# Side-chain replacements in a minibinder for a Streptomyces DinB family protein

Target, a DinB family protein from Streptomyces: MRRHDIGTGTPPLQADERTALIGWLDLQRQILRWKCEGLSDEDAHRSVVPTSPVMTMAGLISHMRWTEHMWLEVLFLGGDEKQNPSFDESSEDADWHTDGRPLAELLVEYEAQCARSNEIVAAASPDDVGRHPGFRSGSANLRWMLIHLVEETGRHAGHADIVRELLDGTKGYY

Starting binder: MSWGLVRARVYDPDGELIKTRYAPLLVPDDADYDDLLDMFVDAGPDIDEDDYDDLSFEFRVFRF

The predicted pose of the binder on its target:
């Protein structure tokens, strides 16, 4: 297991709320990406959890890209949900489906979304509410969305831990 | 029970779509139509309670 440097990828110990939230989100994103290191495309698309067959390593990366897009581009900024496969009426789990695409391409797309997400967050206040016209009366603000993204990215990083261990026995450290 | 983004599509008695609404809710895994309606209403609806009997709802849960 390769160890990553402590301290260069950790959230600041003292920071304002926005900086702290994005720092913790960045940590979860980085852990998820680290679990993809050294993985072949074949293994990235292998289904190894029988009760959750779509939850492959590639599927986790795709899902997290589209989850950030859903919360920040669609619901927060009021963008077009039709660009996001999560909203596809005809295909459940479309945001998990990668069509065997190379893991490196999926990671580039994920990183591009993370960068776009960071731009959105930097331009707004944690108190700003989602602007999508279907979002019930500004149902959630950016603070809530960031806390949720930290929670979900961390939970899926834990799923990635298990998936990677089942694939090749890799355990442990981010 | 897990977080989901719940979409409600609201139809009038003639079957015309009049609203689409999204709300993040903590949703039981086995939630049925009545469960989702109650949860959506309890979360502070955009819809006058007096109108509920004349409307029909279509729900979808996007789970995370």

All structures and outcomes here are computed predictions, untested by experiment.

## The binder's strands and the target surface

Trial 1. For the R63Y variant, we'd expect binding on par with the starting design, our template. R63, on binder strand 3, only grazes target H63, so there is little to lose. The variant cannot be placed reliably on the target, however, and R63 stays.

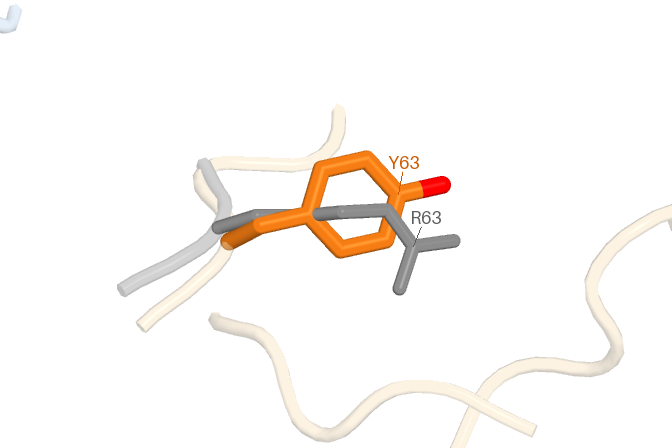
R63Y, with no target residue near enough to draw; close-ups show old side chains in gray, new ones in orange and target residues in blue. Throughout, dashed lines are the polar contacts of just the one model drawn; the description keeps to bonds found in a majority of the models.

Trial 2. R7M+Y22F+R60E: predicted binding deteriorates versus the template. Methionine cannot keep the salt bridge from strand 1 to target E89, and phenylalanine lacks the hydroxyl for the hydrogen bond from strand 2 to target E81. On strand 3, R60E reverses a charge that bonded to the backbone of target S86 and D88. Any of these could matter, but no reliable pose emerges to inspect.

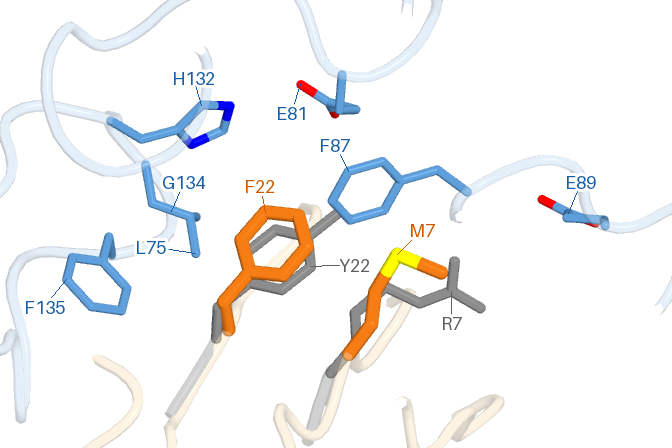
Y22F and R7M, with target E81, F87 and E89.

Trial 3. Swapping in Y22E+P24K+F62V+F64S is predicted to leave a weaker binder, and its placement is uncertain. The original residues all pack against target aromatics, including F87 for binder Y22 and F62, and W71 for binder P24 and F64. Charged or smaller side chains plausibly cover this surface less well, though no single replacement can be blamed.

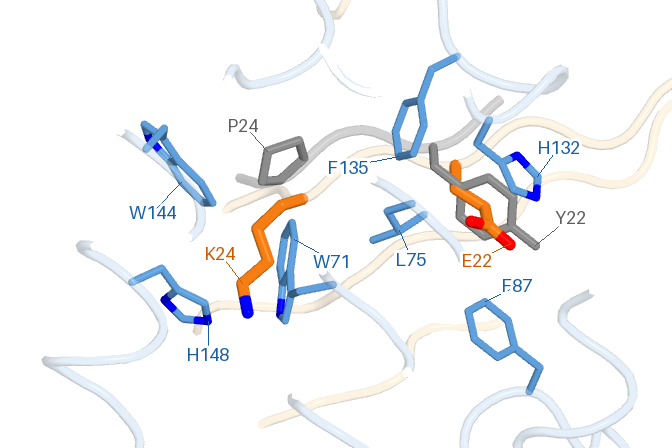
Y22E and P24K, with target W71, F87, F135 and W144.

## The loop near target R136

Trial 4. Variant P45D gives predicted affinity level with the template. Binder P45 just brushes target R136. Aspartate could in principle pair with that arginine, but it makes no lasting contact, and proline is retained.

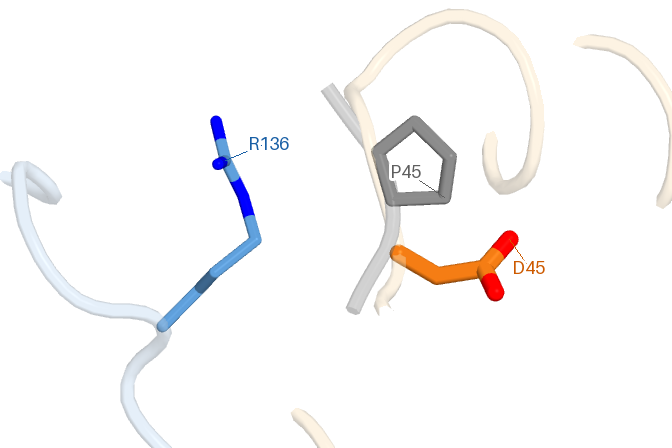
P45D, with target R136.

## The hydrophobic patch around target M70 and W71

Trial 5. For the F62V variant, we'd expect stronger binding than the template's. On strand 3, phenylalanine packs against target M70, S86 and F87, whereas valine keeps only S86. Binder P24 also loses target F135. The contacts do not explain the gain, though β-branched valine generally suits a strand. F62V enters the template.

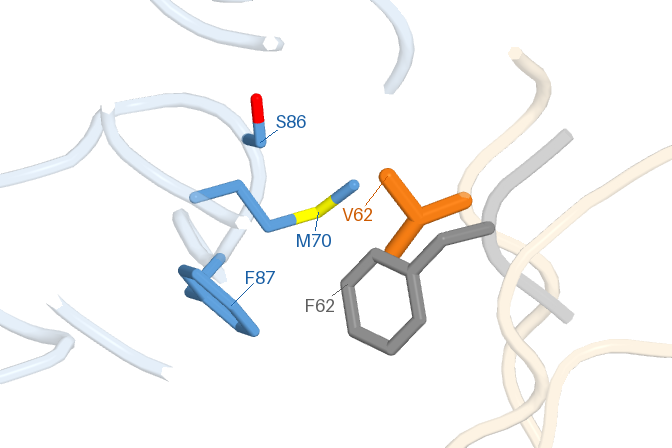
F62V, with target M70, S86 and F87.

Trial 6. L5M+P24V+G44Q+V62N: modelled binding falls below the template's, with no dependable pose. In the template, L5 lies against target M70 and L75, P24 against W71 and W144, and V62 against S86, while loop residue G44 skims R136. Polar asparagine may suit strand position 62 poorly, but the four effects cannot be separated.

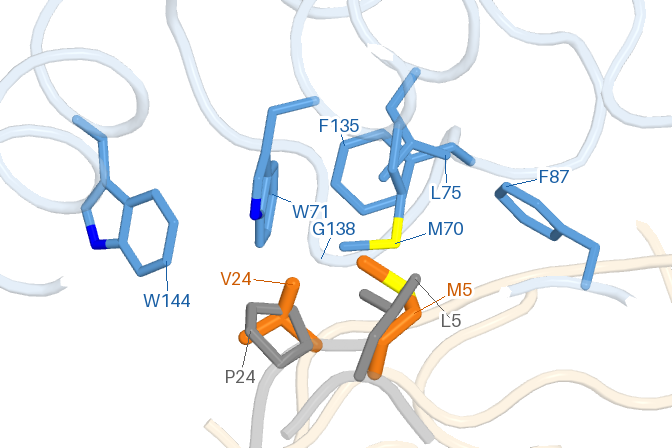
P24V and L5M, with target M70, W71, L75 and W144.

Trial 7. Swapping in P24Y alone is expected to weaken binding. Proline sits compactly against target W71 and W144, and the tyrosine variant has no convincing placement. The larger ring may be hard to accommodate in this template, which stays unchanged.

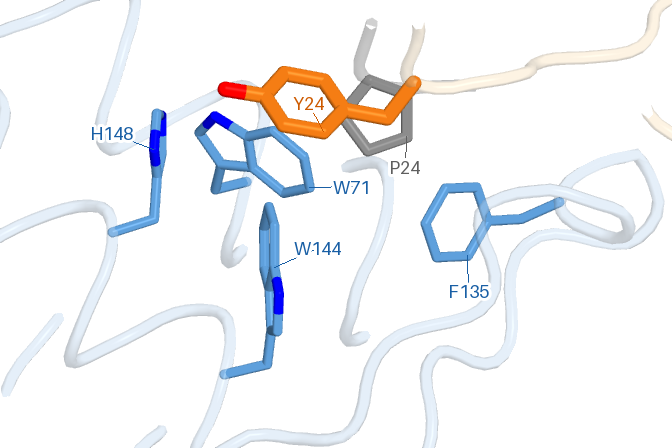
P24Y, with target W71, F135, W144 and H148.

## The binder's C-terminus and neighboring contacts

Trial 8. Variant G44D+L55D+R60K+F64E brings a predicted affinity gain. At the binder's end, E64 gives up phenylalanine's packing on target M70 and W71 but forms a salt bridge with R155, despite lying near acidic E151 and E152. K60 keeps arginine's hydrogen bonds to the backbone of target D88 and S91 and adds packing on F87.

D44 lightly touches target S137, and loop position 55 remains off the interface. Elsewhere, binder R7 and R9 gain salt bridges to target E81, and binder P45 settles against S137. Better charge pairing may contribute, but the credit is shared, and all four replacements join the template.

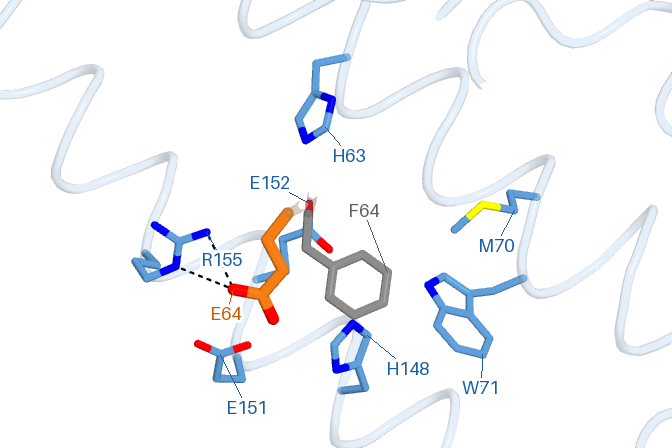
F64E, with target H148, E151, E152 and R155.

Trial 9. For the R7L+R63E+E64D variant, we'd expect weaker binding than the template's. L7 packs on target F87 but forfeits the salt bridges to E81 and E89, and binder R9 loses E81 too. D64 retains the bridge to target R155, while position 63 still only grazes target H63. The lost charge pairs are the likeliest cause, and the template stands.

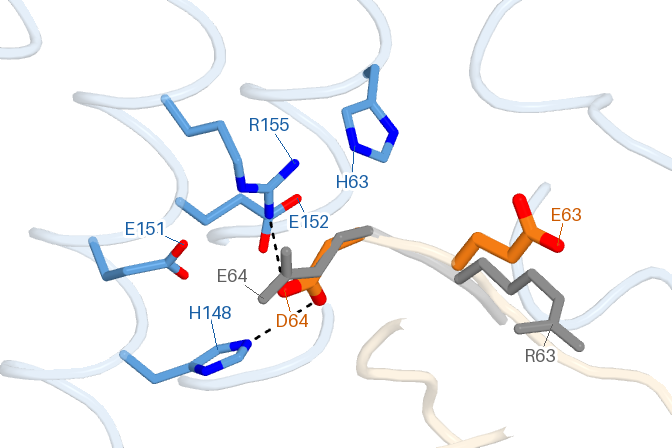
E64D and R63E, with target H63, H148, E152 and R155.

## Target aromatics and the acidic residues beside them

Trial 10. L5M+R9N+P24Y: predicted binding improves over the template. Flexible M5 keeps leucine's contacts with target M70, W71 and L75, and trades F87 for F135. Y24 packs on target W71 and W144, releasing F135. N9 gives up the salt bridges to target E81 and E89, while binder R7 gains packing on F87 and binder W3 leaves W144 and H148.

P24Y alone was unfavorable in trial 7, so its value seems to depend on its surroundings, perhaps including M5. All three replacements are carried forward.

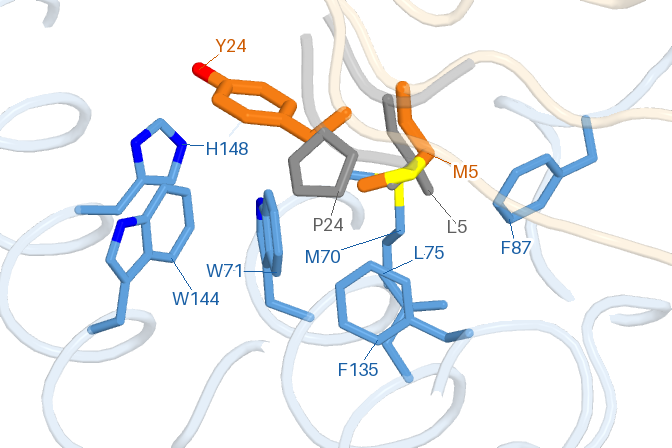
L5M and P24Y, with target M70, W71, L75, F135 and W144.

Trial 11. Swapping in E58R+E64S is predicted to make a stronger binder. On strand 3, E58 lies against the like-charged target E89, which R58 scarcely touches. S64 surrenders the salt bridge to target R155 and hydrogen bonds to H63, H148 and H156, but also removes an acid from beside E151 and E152. Relief of repulsion at either site may outweigh the lost bonds. The pair enters the template.

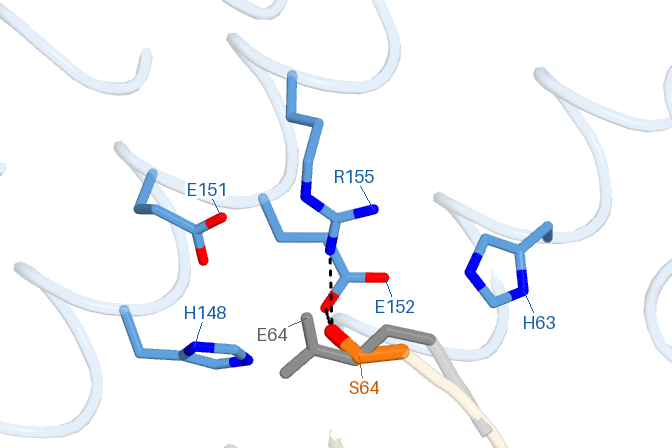
E64S, with target H148, E151, E152 and R155.

## Strand positions away from the target

Trial 12. Variant A23S comes out even with the template in predicted affinity. Neither side chain at this strand 2 position has a persistent target contact, so the added hydroxyl finds no partner there. A23 stays.

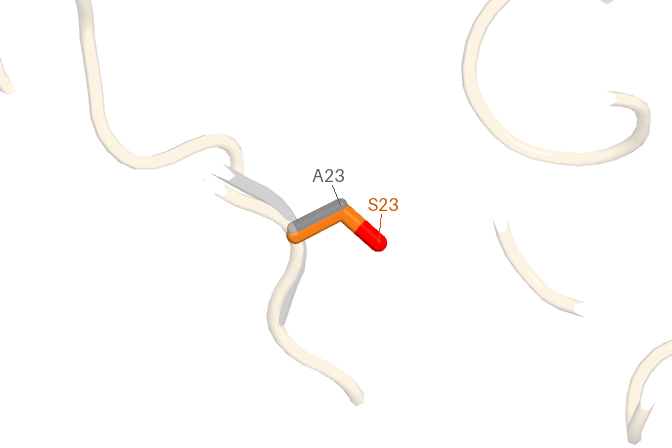
A23S, with no target residue near enough to draw.

Trial 13. For the G4A variant, we'd expect binding to match the template's. Position 4 on strand 1 is out of steady contact with or without the methyl group, and glycine is kept.

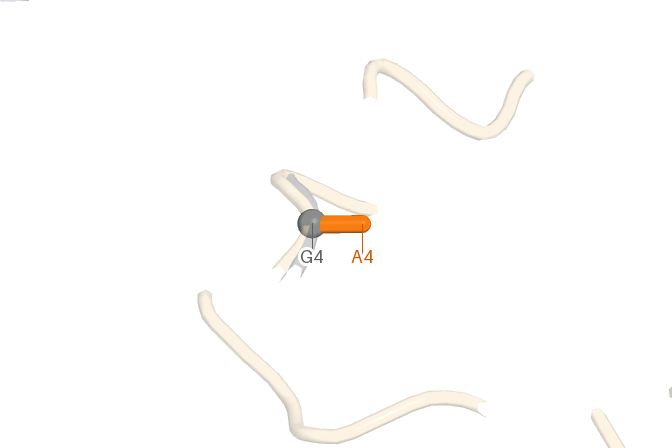
G4A, with no target residue close enough to show.

## Packing around target F87

Trial 14. M5L+D44N+V62A+S64Q: predicted binding drops far below the template's. L5 loses target W71 and F135 while picking up F87, and N44 loses the hydrogen bond to target S137. V62 now packs on target M70, S86 and F87, but alanine barely reaches the first two. Q64 adds hydrogen bonds, including to target W71 and H148, which apparently cannot offset the losses. The set is dropped.

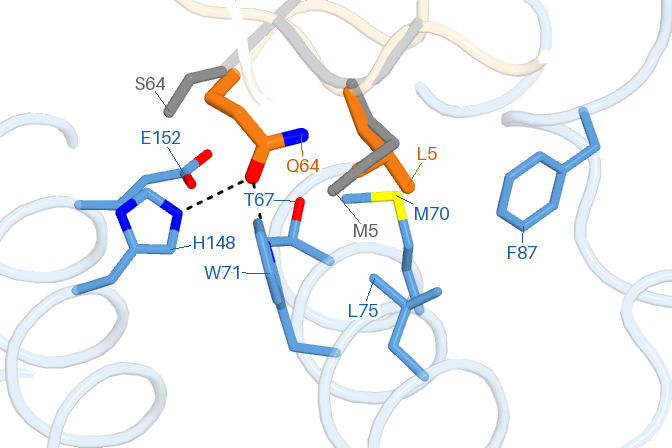
S64Q and M5L, with target M70, W71, F87 and H148.

Trial 15. Swapping in R7L+Y24F+V62I is expected to leave a much weaker binder. F24 and I62 keep the same packing partners as their predecessors. L7 still lies on target F87, but loses the hydrogen bond to its backbone and the salt bridges to E81 and E89. Binder M5 and Y22 also slip off target L75. As in trial 9, removing R7 is the leading suspect, although it is not isolated, and the template is kept.

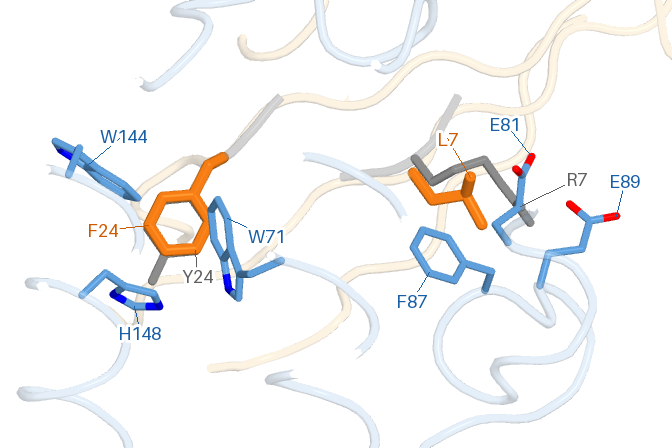
Y24F and R7L, with target W71, E81, F87, E89 and W144.

Trial 16. Variant R7P+Y22F+V62G shows a large predicted affinity loss and no trustworthy pose. The replacements remove both side-chain links to target E81, along with valine's packing on M70, S86 and F87. Proline and glycine may also destabilize the binder's strands. None is adopted.

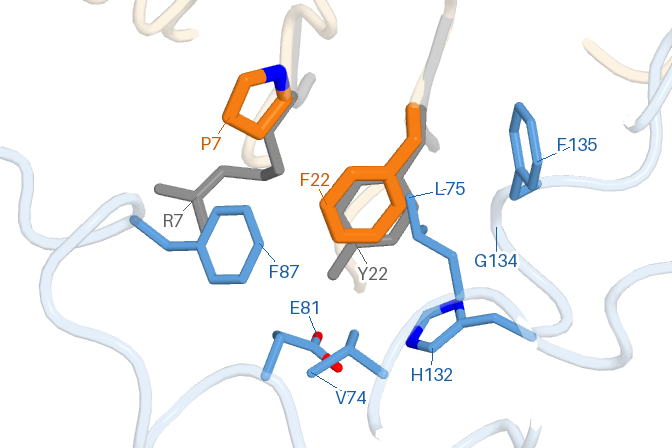
Y22F and R7P, with target L75, E81, F87 and G134.

## What the predictions favor

The best design is the template from trial 11, with a confidently modelled interface and predicted binding far above the start. It carries L5M+R9N+P24Y+G44D+L55D+E58R+R60K+F62V+F64S.

Its sequence: MSWGMVRANVYDPDGELIKTRYAYLLVPDDADYDDLLDMFVDADPDIDEDDYDDDSFRFKVVRS

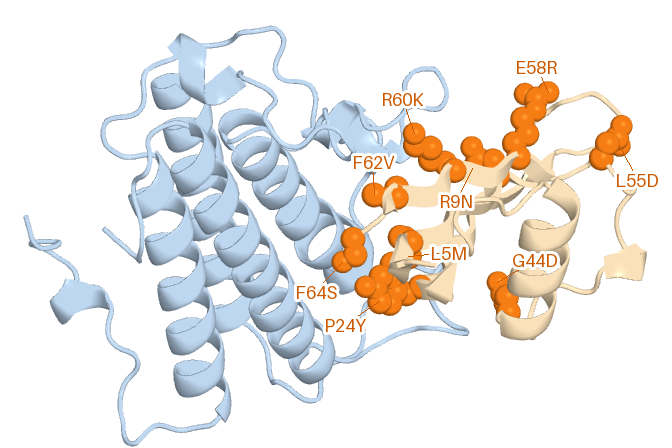
The final complex, with the target in pale blue, the binder in pale orange and side chains that differ from the start as orange spheres.

The predictions favor nonpolar coverage of the target's hydrophobic patch. Binder M5 lies across M70, W71, L75 and F135, while Y24 meets W71, W144 and H148, though that tyrosine appears to depend on its context. Position 62 favors a compact, branched side chain against target M70, S86 and F87. Valine is the only replacement that helps when tested alone, and later sets that alter it all fare worse.

Around that patch, the models favor specific polar partners. Binder R7 pairs with target E81 and E89. Binder Y22 combines aromatic packing, a hydrogen bond to target E81 and a backbone pairing with G134, next to binder R21's bond to the P133 backbone. Binder K60 reaches the backbone of target D88 and S91, and binder D44 and P45 engage S137.

The predictions argue against removing R7 or Y22, although both are only replaced in combinations. They also suggest avoiding acids at binder positions 58 and 64, which face the target's own glutamates. A small neutral residue suffices at 64, where extra hydrogen bonds do not guarantee better predicted binding.